Interviewer: The surface this minibinder covers is a patch of loops and helices on an anti-sigma factor antagonist from Actinomycetota.

The target is: MTPRARRMGPSRTAARRWSHRARPSDDVGGEMLEIQVEQSDDYTVCRPVGELDAYTVNQFRETLASFAGVPRLVIDLSLVPFMDSAGLGALIGGIRRARENDGEVAVACNRPTLTRLLHTTGFDRIVEVTETLDGAIDAVQAAGSPRD

The starting binder is: PSRREYVRLLIEFLRANGRVQNLDFEADFRRFERKRPRFFRDERFLRAVSEVVREMIRVVSEKSEGLSREERLEIYREERPKVVRKLERLAERD

In silico complex, binder last:
């Protein structure tokens, strides 16, 4: 009943089929965080839309937890304009859980400010960070292939 | 949102900052304060909460002067329980 089942992304040039995982926030300080998801037989993409902080991160954390068992997970931060330590903690937790289940994980981040944050906090030492979504997809697929 | 709900979110914020090596804790806290729901207007309570957190930021900064980021996080983790207790007491007052 919402346009999230939709092909209504801001551009038609990237014709991915996204679904939405969002809950209405209550009035006590939670904001709705839109999370776009693409699942295929080969990989799962989780793309939050909006700021990741203490007020919004619960939906993101829950969504990442639901993907803990997938073999190839990509977290696409291209629609995240800002992240604090709550958002970064949720990323680290999601990555750790996926790897505990033998999953491959990569992060796409196209914003220099966020890329610098990931670098200065040492995040990029624990997971591959690429500039584009396709680069991160390639990374999780390559990691599974060459090591067999 | 009630005093208890605001303090619960703030405690989650403080715990997240203890898990990652945050370089600009004070800026992150200012952002946290600005994003609170605009209809929450208990200004005396908000000032008291802000004072408790800002005092912690100052104490950690002073104790960690010249120390590594990892050592600063250890000091932060030692101070945080004291702050959490103060915040919980503030949330319980009339």
């Amino acid at each position: 009943m919402t346009p999230r089942a939709r092909r209504m992304g801001p551009s038609r040039t990237a014709a991915r089929r996204w679904s939405h995982r969002a809950r209405p926030s209550d009035d006590v300080g939670g904001e709705m965080l839109e999370i776009q998801v693409e699942q295929s037989d080969d990989y799962t993409v989780c793309r939050p839309v909006g700021e990741l902080d203490a007020y919004t991160v619960n939906q993101f954390r829950e969504t990442l937890a639901s993907f803990a068992g997938v073999p190839r997970l990509v977290i696409d931060l291209s629609l995240v304009p800002f992240m604090d330590s709550a958002g970064l903690g949720a990323l680290i937790g999601g990555i750790r859980r996926a790897r505990e289940n033998d999953g491959e994980v990569a992060v796409a981040c196209n914003r220099p400010t966020l890329t610098r944050l990931l670098h200065t906090t040492g995040f990029d030492r624990i997971v591959e960070v690429t500039e584009t979504l396709d680069g991160a997809i390639d990374a999780v697929q390559a990691a599974g292939s060459p090591r067999d | 949102p009630s005093r208890r709900e605001y303090v619960r979110l703030l405690i989650e914020f403080l715990r997240a900052n203890g898990r990652v090596q945050n370089l600009d804790f004070e800026a992150d806290f200012r952002r946290f304060e600005r994003k609170r729901p605009r209809f929450f207007r208990d200004e005396r309570f908000l000032r008291a909460v802000s004072e408790v957190v800002r005092e912690m930021i100052r104490v950690v900064s002073e104790k960690s002067e010249g120390l590594s980021r990892e050592e600063r996080l250890e000091i932060y983790r030692e101070e945080r329980p004291k702050v959490v207790r103060k915040l919980e007491r503030l949330a319980e007052r009339d």

What lies on that patch?

Designer: The target offers Ala54, Tyr55, Phe82 and Ala86 for packing, Ser85 for hydrogen bonding, and the acidic Glu51 and Asp53 for salt bridges. Every structure and change in binding here is predicted, not measured.

Interviewer: The first mutant changes binder glutamate 12 to aspartate and aspartate 28 to glutamate. Glu12 has no steady target contact, while Asp28 grazes target Phe82, Asp84 and Ser85. Is predicted binding diminished?

Designer: Yes, greatly, and no reliable pose emerges. Both substitutions preserve charge, so side-chain length may matter, but either could be responsible.

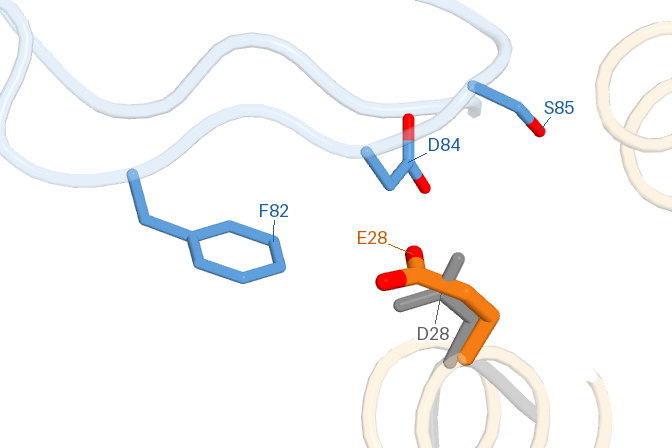
Aspartate 28 to glutamate, laid onto the earlier pose, with the old side chain gray, the new one orange, and target Phe82, Asp84 and Ser85 blue. Throughout, dashed lines are the polar contacts of just the one model drawn; only those that persist from model to model count as bonds in the text.

Interviewer: Binder Tyr6 brushes target Tyr55, and Leu9 rests against it. After tyrosine 6 to histidine and leucine 9 to aspartate, how well is the binder expected to bind?

Designer: Probably far less well than the starting design, with no clear placement. Putting a charge where leucine meets an aromatic ring is a plausible cause.

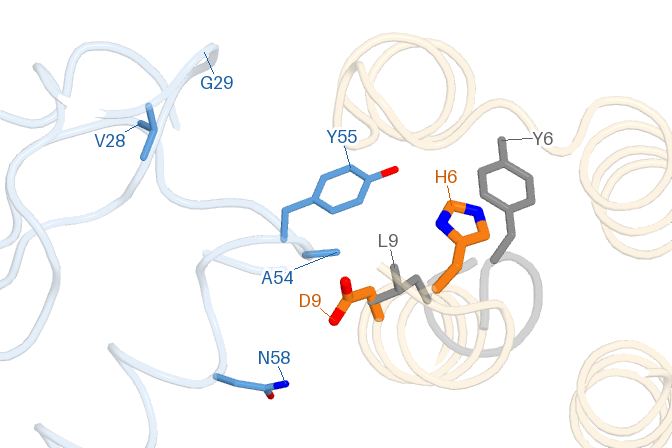
Leucine 9 to aspartate and tyrosine 6 to histidine, near target Ala54 and Tyr55.

Interviewer: Binder Phe32 packs against target Ala54 and Tyr55, with a backbone hydrogen bond to the latter, which Pro37 skims. In the model, do phenylalanine 32 to tyrosine and proline 37 to asparagine tighten or loosen the complex?

Designer: They loosen it sharply, leaving its arrangement uncertain. The added hydroxyl may not fit, or the loop may need proline's stiffness.

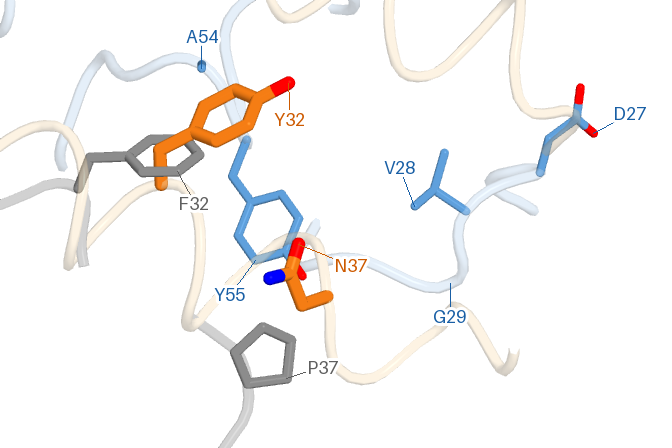
Phenylalanine 32 to tyrosine and proline 37 to asparagine, near target Val28, Ala54 and Tyr55.

Interviewer: Next come proline 1 to tyrosine and proline 37 to tyrosine. Binder Pro1 has no lasting contact, and Pro37 only that light touch on target Tyr55. Is the target predicted to be held more firmly?

Designer: No, much less firmly, without a dependable pose. Both mutants lacking Pro37 fare badly, hinting that it shapes its loop, though neither isolates it.

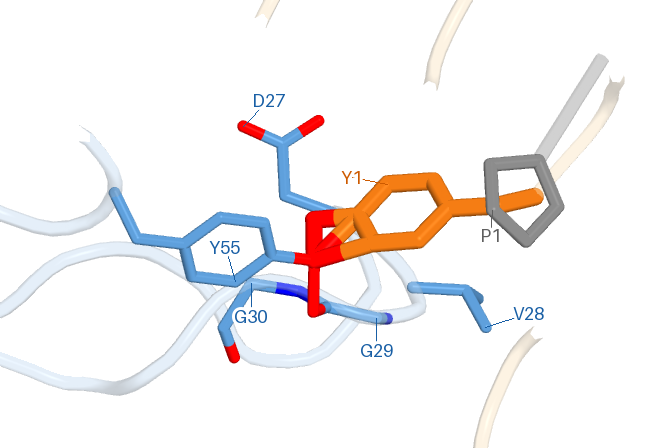
Proline 1 to tyrosine, near target Asp27, Val28 and Tyr55.

Interviewer: Binder Phe13 lies against target Ala54, and Asp24 has no regular target partner. Do phenylalanine 13 to leucine and aspartate 24 to phenylalanine diminish predicted binding?

Designer: No, it is enhanced, and this mutant becomes the current lead. Leu13 packs against target Ala86, Phe24 makes no steady contact, and binder Lys35 loses its packing and salt bridge with target Asp53. The smaller leucine may let the helix settle differently, but the gain belongs to the pair.

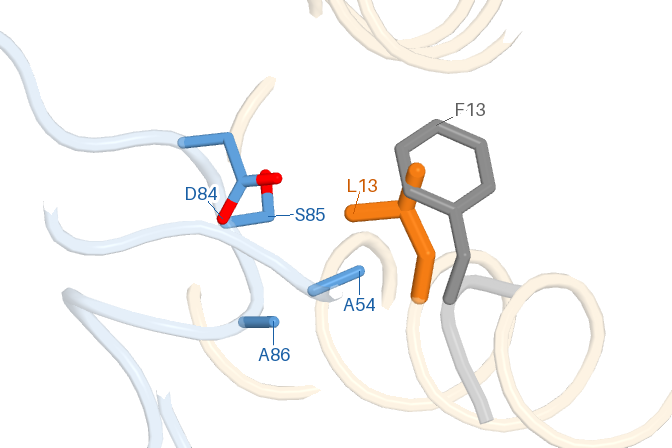
Phenylalanine 13 to leucine, near target Ala54, Asp84 and Ala86.

Interviewer: Binder Ala16 now sits against target Ser85 and Ala86, while Gln21 has no stable contact. After alanine 16 to methionine and glutamine 21 to leucine, what binding is expected?

Designer: Probably weaker than the current lead's. Met16 keeps both neighbours and reaches target Gly89, while Leu21 stays unengaged. The extra contact brings no net benefit, perhaps because methionine crowds a close approach.

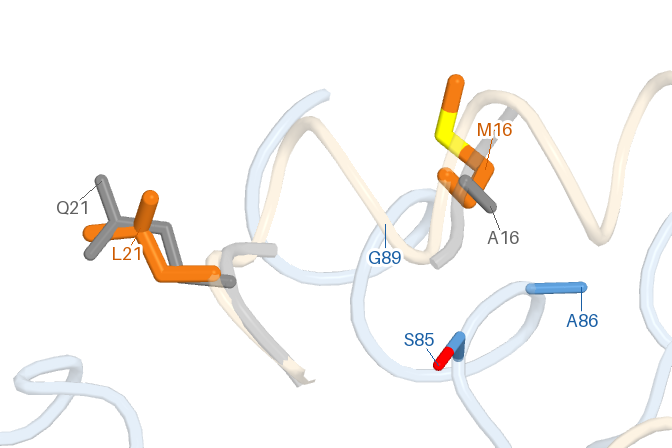
Alanine 16 to methionine and glutamine 21 to leucine, with target Ser85, Ala86 and Gly89.

Interviewer: Binder Leu13 meets target Ala86, and Arg31 forms salt bridges with target Glu51 and Asp53 while leaning on Asp53 and Phe82. Do leucine 13 to tyrosine and arginine 31 to lysine tighten or loosen the modelled complex?

Designer: They loosen it greatly, and no trustworthy pose remains. Lysine keeps the charge but lacks arginine's broad, flat end, which may be needed here. Tyrosine's bulk could also hurt.

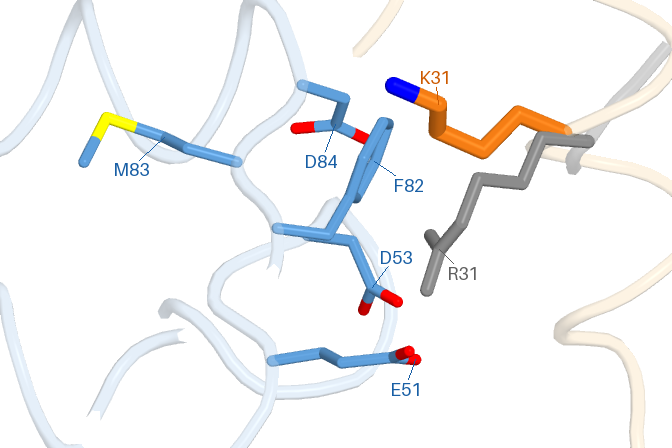
Arginine 31 to lysine, laid onto the earlier pose beside target Glu51, Asp53 and Phe82.

Interviewer: Binder Asp28 now hydrogen-bonds to target Ser85, and Arg36 grazes target Tyr55. I'm curious whether aspartate 28 to arginine with arginine 36 to phenylalanine gives a firmer predicted hold.

Designer: No, a far weaker one, with no settled placement. Swapping a short acid for a long base plausibly breaks that hydrogen bond, though the loop substitution may contribute.

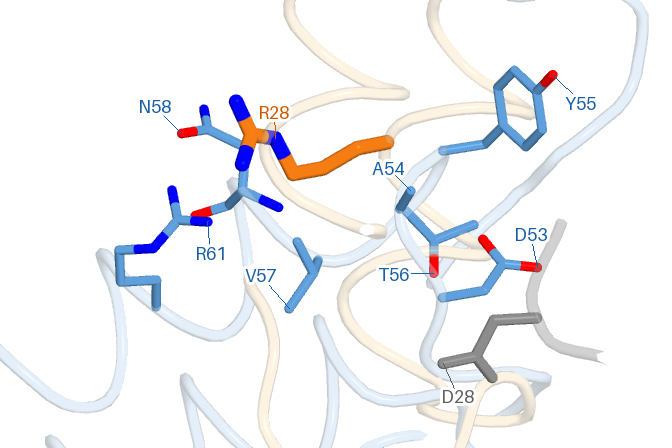
Aspartate 28 to arginine, laid onto the earlier pose with target Asp53, Tyr55 and Arg61.

Interviewer: Take leucine 13 to phenylalanine, at the contact with target Ala86, and arginine 31 to proline, at the contact with target Glu51, Asp53 and Phe82. Is computed binding diminished?

Designer: Yes, severely, and the pose is unresolved. The starting design accommodates Phe13, so suspicion falls on proline, which removes the charge and tends to disrupt helices.

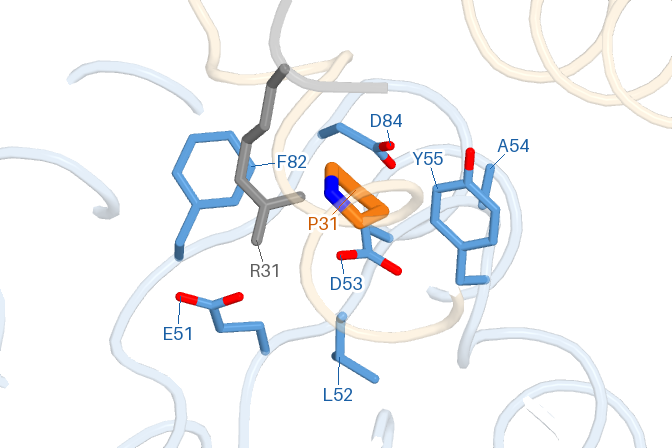
Arginine 31 to proline, laid onto the earlier pose near target Glu51, Asp53 and Phe82.

Interviewer: Binder Ala16 touches target Ser85 and Ala86, and Asn22 hydrogen-bonds to that serine. After alanine 16 to glycine and asparagine 22 to phenylalanine, how well is the binder predicted to bind?

Designer: Probably about as well as before, so the current lead stays. Gly16 only skims target Ser85, Ala86 and Gly89, and Phe22 has no steady contact. Binder Asp28 gains packing against target Asp84, and Lys35 regains its salt bridge to target Asp53, possibly offsetting the losses.

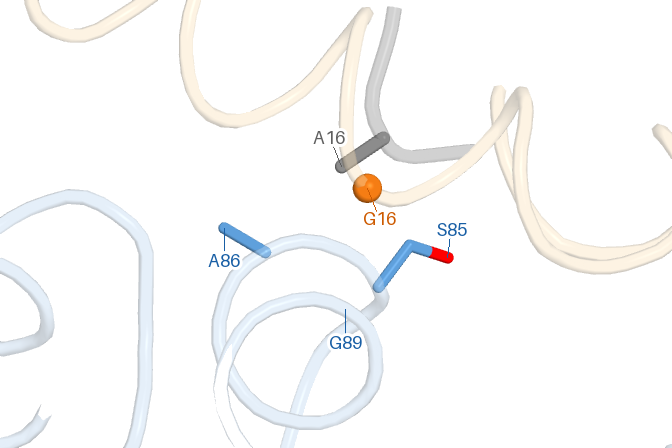
Alanine 16 to glycine, beside target Ser85, Ala86 and Gly89.

Interviewer: Now tyrosine 6 to glutamate accompanies arginine 31 to lysine. The tyrosine brushes target Tyr55, and the arginine engages target Glu51, Asp53 and Phe82. Does the modelled complex tighten or loosen?

Designer: It loosens markedly, with no convincing pose. A second loss involving Lys31 suggests that positive charge alone is insufficient, although another substitution again comes with it.

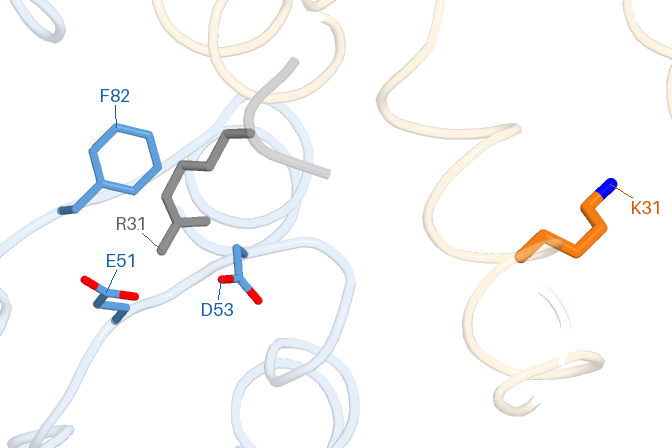
Arginine 31 to lysine, overlaid on the earlier pose with target Glu51, Asp53 and Phe82.

Interviewer: What about leucine 9 to valine, where the binder rests on target Tyr55, plus arginine 31 to leucine, facing those same acids and Phe82? Is the predicted grip firmer than the current lead's?

Designer: No, much weaker, and the binder cannot be placed reliably. Leucine cannot form salt bridges, and the shorter valine may fall short of the tyrosine ring.

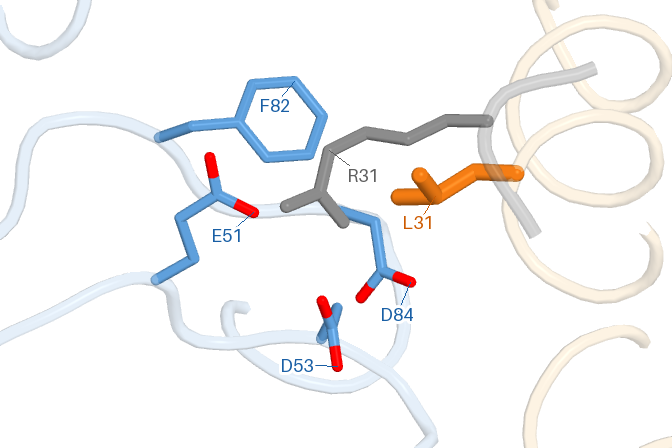
Arginine 31 to leucine, near target Glu51, Asp53 and Phe82.

Interviewer: Binder Asn17 hydrogen-bonds to target Ser85, and Phe32 covers target Ala54 and Tyr55. Do asparagine 17 to leucine and phenylalanine 32 to arginine diminish predicted binding?

Designer: Yes, drastically, leaving no credible pose. Either mismatch could explain it: leucine's side chain cannot hydrogen-bond, and arginine brings charge to a largely nonpolar contact.

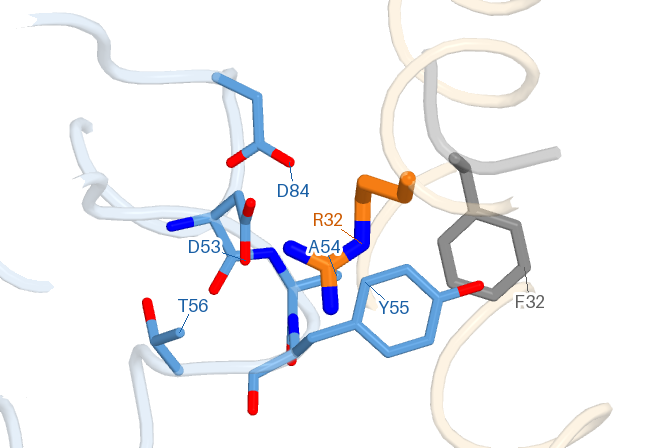
Phenylalanine 32 to arginine, laid onto the earlier pose near target Ala54 and Tyr55.

Interviewer: In the current lead, neither Arg19 nor Leu23 consistently touches the target. After arginine 19 to glutamate and leucine 23 to proline, what binding is expected?

Designer: Probably better than before, and both substitutions carry forward. Pro23 packs against target Thr120, while Glu19 has no steady contact. Binder Glu5 gains packing against target Val28, and Lys35 bridges to target Asp53 again. Proline may hold its loop in a useful shape, though the charge reversal could also help.

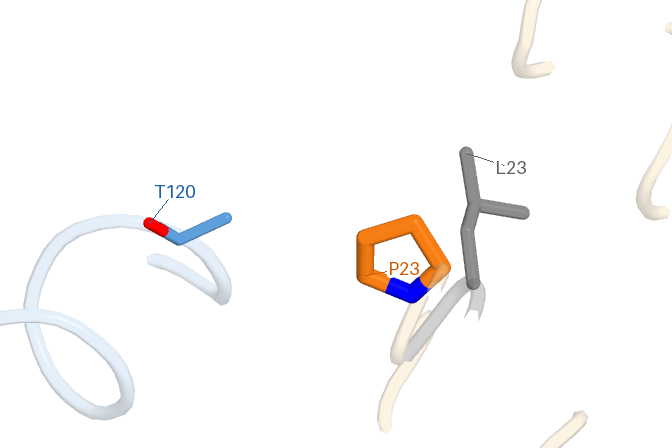
Leucine 23 to proline, beside target Thr120.

Interviewer: Binder Leu9 lies on target Tyr55, and Ala16 on target Ser85 and Ala86. I'm curious whether leucine 9 to phenylalanine with alanine 16 to glycine leaves the target bound more firmly in the model.

Designer: No, far less firmly, with no well-defined pose. Since an earlier mutant tolerates Gly16, an oversized ring at position 9 is the likelier cause.

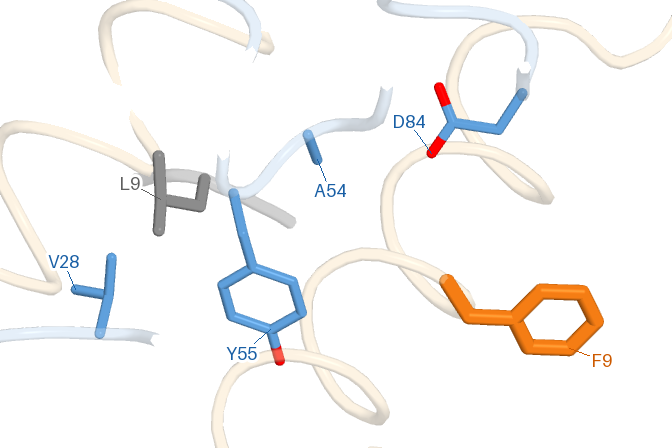
Leucine 9 to phenylalanine, laid onto the earlier pose near target Val28, Ala54 and Tyr55.

Interviewer: Which design comes out best overall?

Designer: The one combining phenylalanine 13 to leucine, arginine 19 to glutamate, leucine 23 to proline and aspartate 24 to phenylalanine. It is predicted to bind far better than the start, with a confidently modelled interface.

Its sequence is: PSRREYVRLLIELLRANGEVQNPFFEADFRRFERKRPRFFRDERFLRAVSEVVREMIRVVSEKSEGLSREERLEIYREERPKVVRKLERLAERD

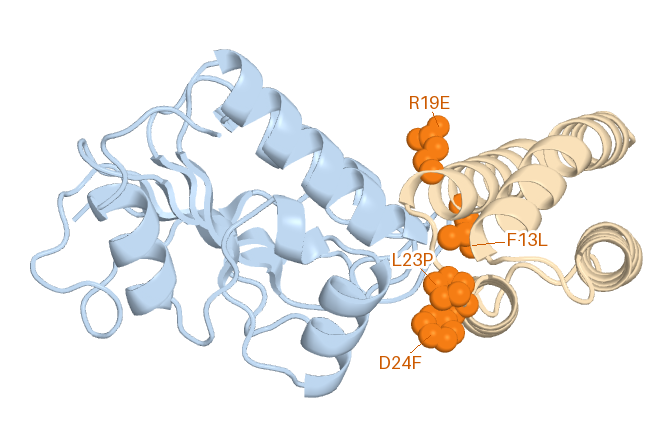
The whole final complex, with the target pale blue, the binder pale orange and the side chains that differ from the start as orange spheres.

Interviewer: What does this target want from a binder?

Designer: The substitutions come in pairs, so individual preferences are inferences. Against target Tyr55, the predictions favor nonpolar side chains of the right size: binder Leu9 and Phe32. Along the target stretch from Asp84 to Ile92, they favor modest ones: Leu13, a small Ala16 and Val20. Target Ser85 takes hydrogen bonds from binder Asn17, Asp28 and the apparently more dispensable Asn22. Target Glu51 and Asp53 call for positive partners, binder Arg31 and Lys35, with the arginine also covering target Phe82. In the loops, binder Pro23 meets target Thr120, and Pro37 meets target Val28.

The predictions argue against charge at binder positions 9 and 32, extra bulk at 9, 13 and 16, and replacing Asp28, Arg31 or Pro37, even when the charge is preserved.